One arginine stands out at this binding site, a long, positively charged side chain amid a run of leucine, cysteine and alanine. It lies in a loop near the N-terminus of the target, a flavin reductase from Micromonosporaceae (the sequence may cover just one domain).

Target sequence: MTSQIHVALRPLWLCRACAAPWPCANARLTLLAEYRDSHVALSIYLAGLLYDAVEDLYRLDPHNAPKPAALHERFLGWAAPRAPRPHPTD

Starting antibody Fv: VH: EVQLVQSGAEVKKPGASVKVSCKASGYTFDDWTMHWVRQAPGQGLEWIGGILPEWGYAFYRRKFQGRVTMTADTSTSTVYMELSSLRSEDTAVYYCARNSDDSLAFEYWGQGTLVTVSS VL: DVQVTQSPSSLSASVGDRVTITCRSSESVDDEDGYTSLSWYLHKPGKAPQLLIYEISNRASGVPDRFSGSGSGTDFTLTISSLQPEDFATYYCQQGDILLYTFGQGTKVEIK

Predicted complex (target, then binder):
Amino acid sequence: MTSQIHVALRPLWLCRACAAPWPCANARLTLLAEYRDSHVALSIYLAGLLYDAVEDLYRLDPHNAPKPAALHERFLGWAAPRAPRPHPTD
Amino acid sequence: EVQLVQSGAEVKKPGASVKVSCKASGYTFDDWTMHWVRQAPGQGLEWIGGILPEWGYAFYRRKFQGRVTMTADTSTSTVYMELSSLRSEDTAVYYCARNSDDSLAFEYWGQGTLVTVSS
Amino acid sequence: DVQVTQSPSSLSASVGDRVTITCRSSESVDDEDGYTSLSWYLHKPGKAPQLLIYEISNRASGVPDRFSGSGSGTDFTLTISSLQPEDFATYYCQQGDILLYTFGQGTKVEIK
């Protein structure tokens, strides 16, 4: 209940509450609940944040910053299926 | 189960460097920061700094800036701390520690590595 | 830099005693941004530190309910309601703020 809100600290994009790379597990669950009826809105929101994160992290260290593909997976991969799931028992 | 296993004890002379390792298992290595904390004989716990393994971004307590370097090797799930220009007051047990799953507290700790600096 | 001071530096107590340790931070934990944290650890020689309390008052997994934390602002307290033989150790508070962590100097709890 009394846990801190899991929001990003820019420009490093670490969670202010748990120090994990944002979006952390708690942030993902919160966002999924908040946007449960608005999947398209969630994707648009996260895409905007991805753009900001790419710019922030590249500016901090252009040679060692996470690659854009890795950041795309980090910000958006959990919000949309990446691969088909096998059908259960059919 | 989260486990942090550190390298063995080291004996060094003043002016040398030491590199301590911390191998992580039981979780996704890139998803959490790793920290280093030491305790000198008769002293309390002292936070040295931390590292974000995803891309190797390290942050240090001001006292140690210039003498400490932290690195991470994602392929072996291992974090390293190197302390240079060693002095006798650097004699301590060095611990790696990871944040808890949902707080800033350090829930998981390595077993500690004794580093002794003597002539 | 944040300064964290514990009181007392040491104390003697008997099994069954109620023990209270205080921690004062130079910066408020409940600041307007709300993202600093106050934790308590137990440490015995030859062992790794053990997390007892996180975010002021929450017990870590497996920590007995005789341990409790309280406080706000700059003043915090760890209470052991009935000291057990395994509780003789050094206790540390810690203030954390994502990229900077500061331990108190420690409070040694010894058998009387």

All structures and outcomes here were computed by a model, not measured, and real binding may differ. HC and LC mark the binder's heavy and light chains, each numbered sequentially rather than by an antibody scheme. Every mutant was built on and compared with the running best, initially the starting design.

## LC Gly34 to Leu

In CDR-L1, LC Gly34 made a backbone hydrogen bond to the target's Gln4. With leucine there, predicted affinity was lower. The model could not place the mutant reliably, perhaps because this turn needs glycine's flexibility or lacks room for a side chain.

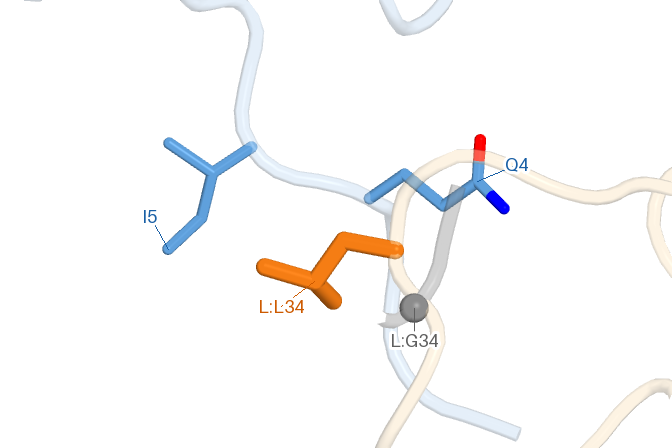
LC Gly34 to Leu near target Gln4 and Ile5, with the old residue gray, the new one orange and the target's residues blue. The close-ups each come from a single predicted structure, whose polar contacts are dashed; the description keeps to bonds found in a majority of the models.

## LC Ile98 to Trp

LC Ile98, in CDR-L3, rested against a hydrophobic patch formed by target Leu9, Leu14 and Ala19. Tryptophan was predicted to be deleterious. No dependable binding geometry emerged, and the double ring was probably too bulky for the patch.

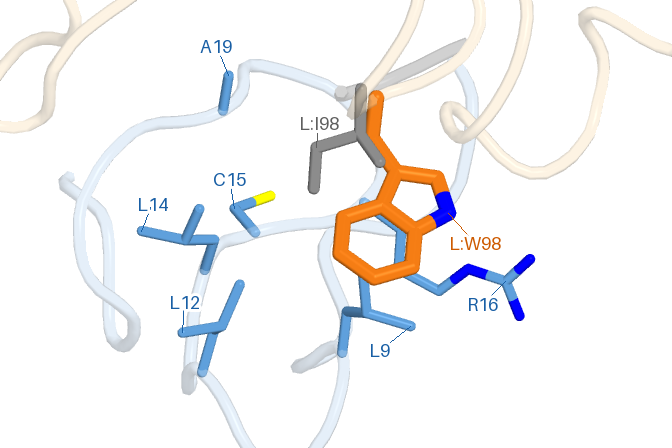
LC Ile98 to Trp, overlaid on the earlier design's pose, with target Leu9, Leu14, Arg16 and Ala19.

## HC Leu104 to Tyr

HC Leu104, in CDR-H3, lay along target Ala17, Cys18 and Ala19, sharing a backbone-to-backbone hydrogen bond with Ala17. The tyrosine mutant scored far below the running best. Its placement was uncertain, but a long, rigid ring could plausibly force the two backbones apart.

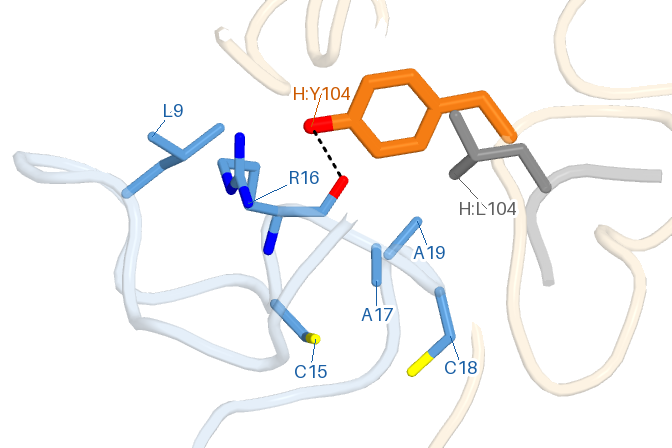
HC Leu104 to Tyr beside target Ala17, Cys18 and Ala19.

## LC Asn58 to Asp

LC Asn58, in CDR-L2, only grazed target Thr2. The replacement was predicted to be neutral and was not kept. Aspartate brushed target Met1 instead, and LC Glu55 gained a hydrogen bond to target Gln4, while HC Leu52 lost its packing with target Pro21 and LC Tyr35 with target Gln4. The position seemed too peripheral for its charge to matter.

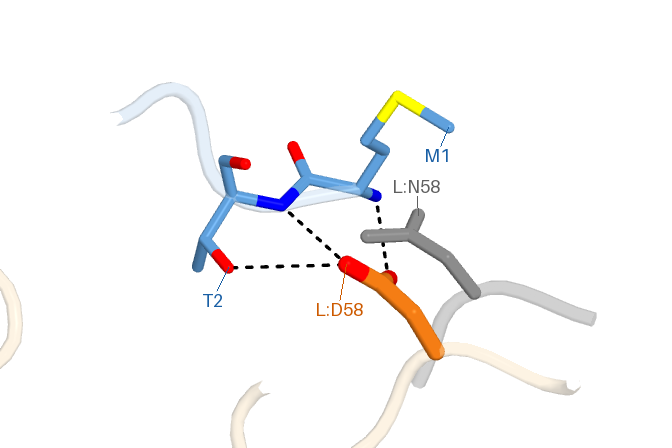
LC Asn58 to Asp with target Met1 and Thr2.

## HC Trp55 to Phe

From CDR-H2, HC Trp55 reached across target Leu12, Leu57, Leu60, Asp61, Asn64, Ala65 and Pro66. With phenylalanine, the design was far less likely to bind, by the model. No convincing complex was found, suggesting that a single ring could not span the surface the indole had covered.

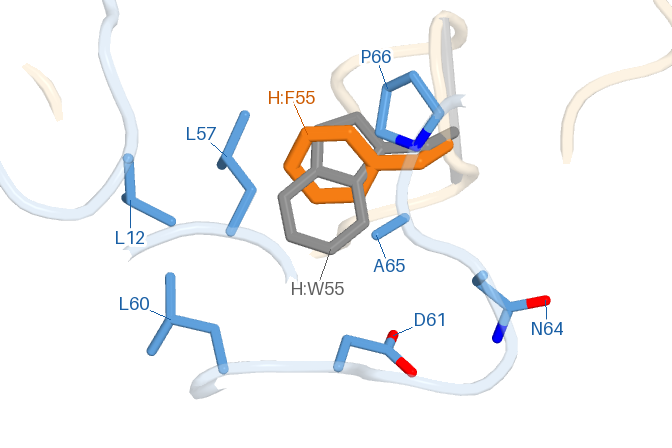
HC Trp55 to Phe among target Leu12, Leu57, Ala65 and Pro66.

## LC Tyr35 to Glu

LC Tyr35, in CDR-L1, leaned on target Gln4 and Arg16 and hydrogen-bonded to the backbone of Ile5. The predicted effect of glutamate was negative. The mutant's contacts could not be assigned with confidence. An acid beside an arginine looks attractive, but it apparently could not make up for the ring's flat packing surface.

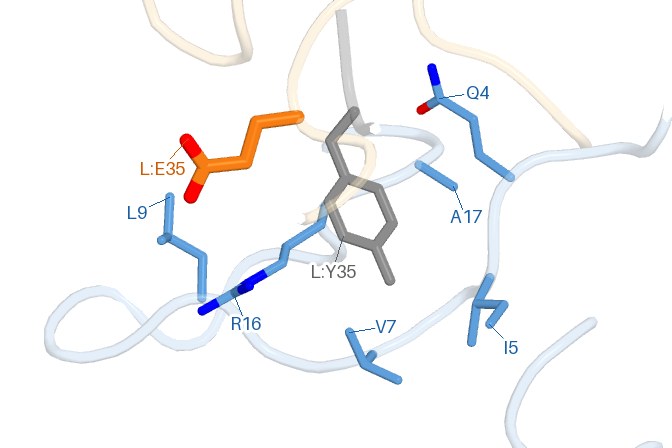
LC Tyr35 to Glu with target Gln4, Ile5, Val7 and Arg16.

## HC Ser103 to Met

HC Ser103, in CDR-H3, made only light contact with target Ala17 and Cys18. Predicted affinity was much lower with methionine, and the model settled on no trustworthy arrangement. Light contact need not mean spare room, and the longer side chain may have crowded the target loop or distorted CDR-H3.

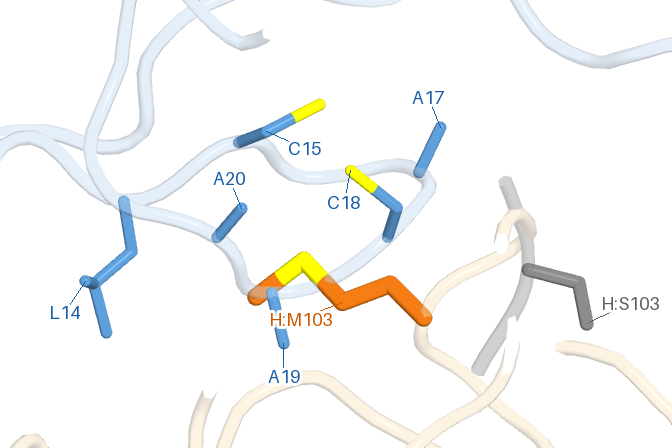
HC Ser103 to Met, overlaid on the earlier design's pose, near target Ala17, Cys18 and Ala19.

## LC Tyr101 to Phe

LC Tyr101, in CDR-L3, just reached target Ala19. This mutant scored about level with the running best, which stayed unchanged. Phenylalanine had no consistent target contact. LC Glu55 gained a hydrogen bond to target Gln4, while HC Leu52 slipped off target Pro21 and HC Trp55 off target Asn64. The hydroxyl appeared to contribute little.

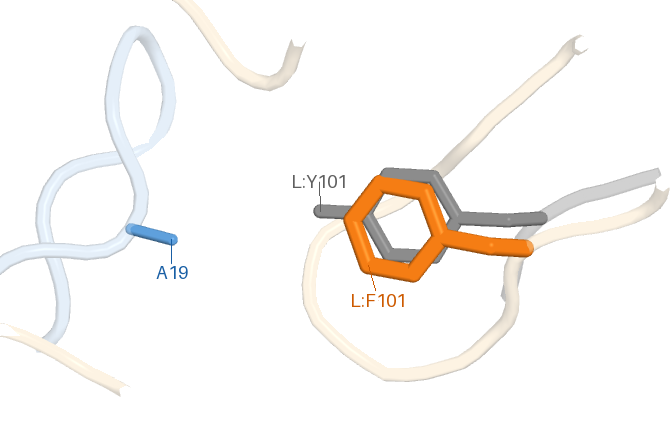
LC Tyr101 to Phe beside target Ala19.

## LC Ile98 to Val

This replacement trimmed one carbon from the side chain facing target Leu9, Leu14 and Ala19. Predicted affinity was much higher, and the mutant became the running best. Valine kept all three contacts and added target Arg16, although HC Leu52 lost target Pro21. Together with the tryptophan result, this suggested a tight space where a compact side chain lets the loop seat better.

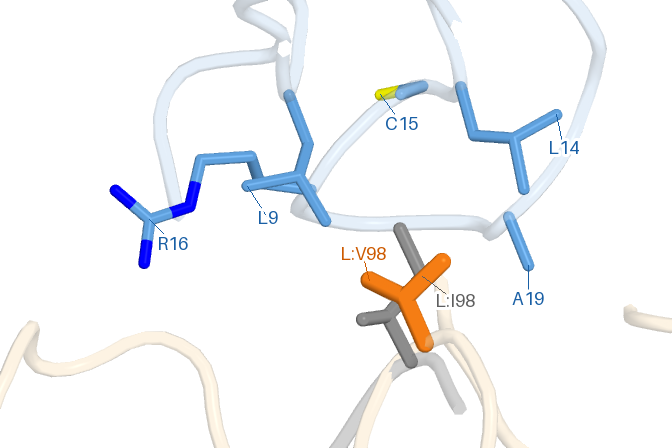
LC Ile98 to Val with target Leu9, Leu14, Arg16 and Ala19.

## HC Asp31 to Lys

HC Asp31, in CDR-H1, skimmed target Ala20, Pro21 and Arg28. Reversing its charge was predicted to be deleterious. Lysine put a positive charge near Arg28, making repulsion a likely cause. Farther away, LC Gly34 and LC Tyr35 lost their hydrogen bonds to target Gln4 and Ile5.

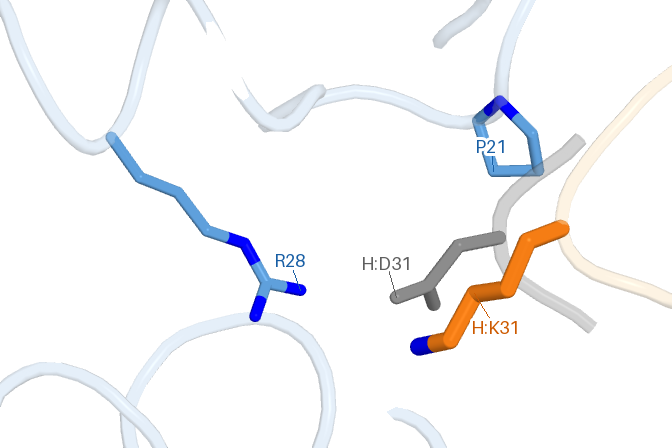
HC Asp31 to Lys with target Pro21 and Arg28.

## HC Asp30 to Thr

Next door, HC Asp30 had only a glancing contact with target Pro21. The predicted effect of threonine was positive, and it joined LC Val98 in the running best. It touched Pro21 just as faintly, so the contacts did not explain the gain.

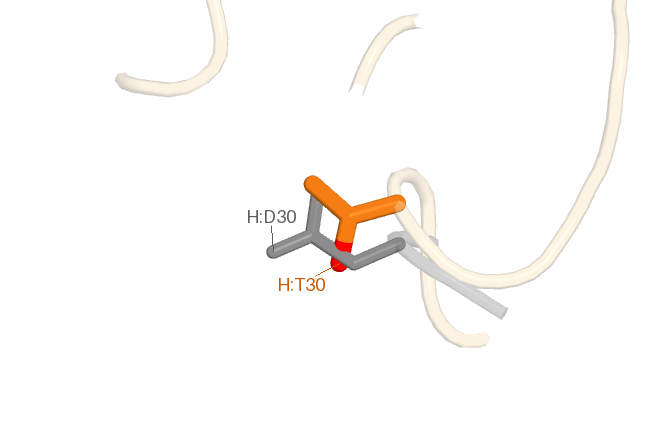
HC Asp30 to Thr, with no target residue close enough to be drawn.

## HC Asn99 to Ser

At the base of CDR-H3, HC Asn99 lightly touched target Cys18 and Ala19. The serine mutant scored far below the running best. Serine hydrogen-bonded to the Cys18 backbone, and HC Leu52 and HC Trp55 picked up target Pro21 and Asp61, respectively. However, HC Thr33 lost its hydrogen bond to the backbone of target Ala19. Asparagine may have supported the loop geometry behind that bond.

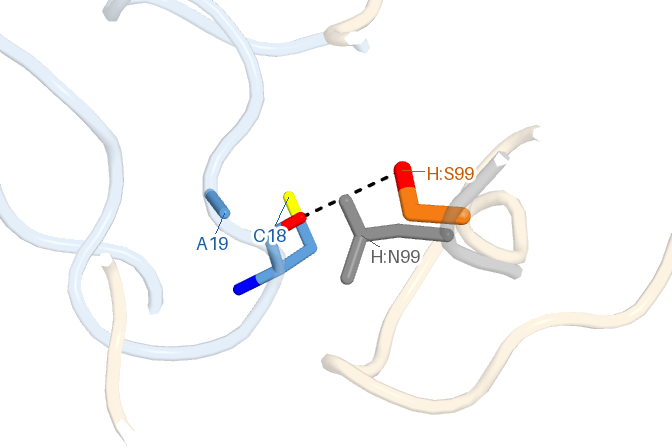
HC Asn99 to Ser beside target Cys18 and Ala19.

## HC Leu104 to Gln

Here a polar side chain replaced the leucine lying along target Ala17, Cys18 and Ala19. Predicted affinity was essentially unchanged, and leucine stayed. Glutamine held on to Cys18 and Ala19 but lost the packing and backbone bond with Ala17, while LC Leu99 gained target Leu14. Set beside tyrosine, this implied that size and shape mattered more than hydrophobicity.

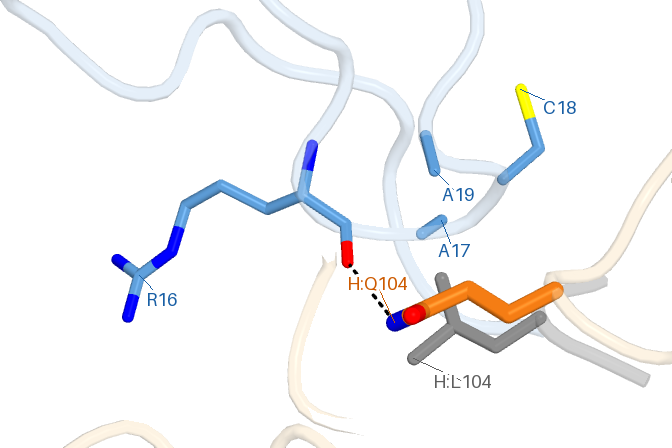
HC Leu104 to Gln with target Arg16, Ala17, Cys18 and Ala19.

## HC Trp32 to His

HC Trp32, in CDR-H1, sat against target Ala20. Histidine made the design more likely to bind, by the model, and was carried forward. The smaller ring merely grazed target Pro21, so added contact was not the reason. Less bulk may have eased the fit of neighboring residues.

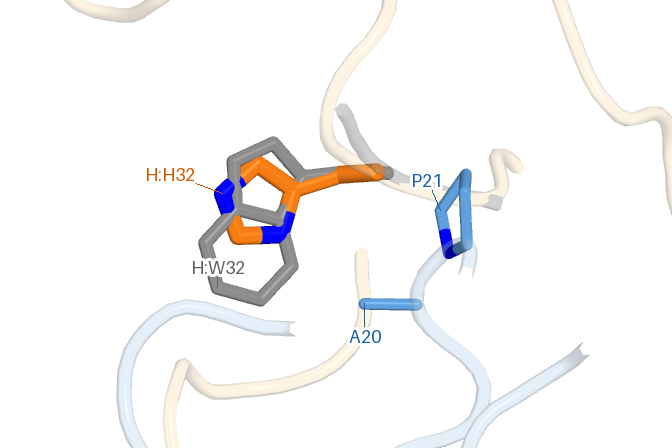
HC Trp32 to His near target Ala20 and Pro21.

## LC Tyr35 to Phe

In the running best, LC Tyr35 covered target Gln4, Ile5, Val7, Arg16 and Ala17 and still hydrogen-bonded to the Ile5 backbone. Removing its hydroxyl was predicted to be neutral, and tyrosine was retained. Phenylalanine kept only the Val7 and Arg16 contacts. Given the glutamate result, the ring was probably the important part.

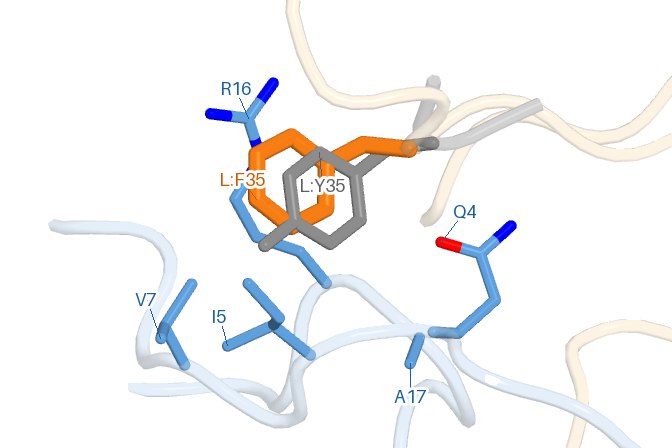
LC Tyr35 to Phe with target Gln4, Ile5, Val7, Arg16 and Ala17.

## What the predictions favor

The overall best combined LC Ile98 to Val, HC Asp30 to Thr and HC Trp32 to His. Its interface was confidently modelled, and its predicted affinity was far higher than the starting design's.

Final sequence: VH: EVQLVQSGAEVKKPGASVKVSCKASGYTFTDHTMHWVRQAPGQGLEWIGGILPEWGYAFYRRKFQGRVTMTADTSTSTVYMELSSLRSEDTAVYYCARNSDDSLAFEYWGQGTLVTVSS VL: DVQVTQSPSSLSASVGDRVTITCRSSESVDDEDGYTSLSWYLHKPGKAPQLLIYEISNRASGVPDRFSGSGSGTDFTLTISSLQPEDFATYYCQQGDVLLYTFGQGTKVEIK

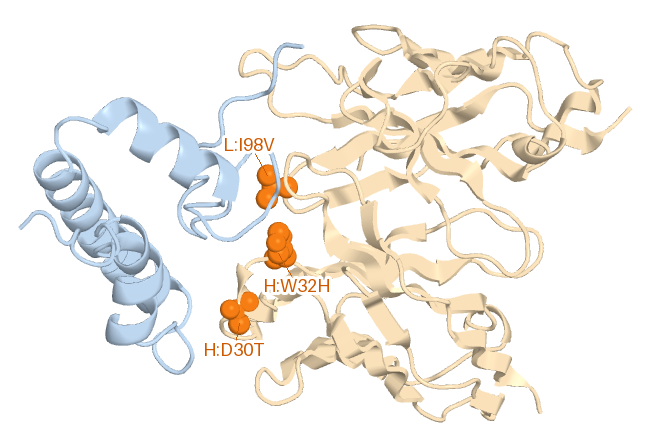
The whole final complex, with the target pale blue, the binder pale orange and the side chains that differ from the start as orange spheres.

The predictions favor a large indole at HC 55, spanning target Leu12, Leu57, Ala65 and Pro66, and a compact valine at LC 98, against target Leu9, Leu14 and Ala19. Target Arg16 is best met by that valine and an aromatic ring at LC 35. The final model also had salt bridges from LC Asp33 to target Arg16 and from HC Glu54 to target Arg74, though neither was probed by a replacement.

Along the target's N-terminal loop, the model prefers glycine at LC 34, serine at HC 103, asparagine at HC 99 and a medium-sized side chain at HC 104, with threonine at HC 30 and histidine at HC 32 on the rim. It disfavors shrinking HC Trp55 or HC Asn99, trading the LC 35 ring for an acid, placing a positive charge near target Arg28, and adding bulk at LC 34, LC 98, HC 103 or HC 104.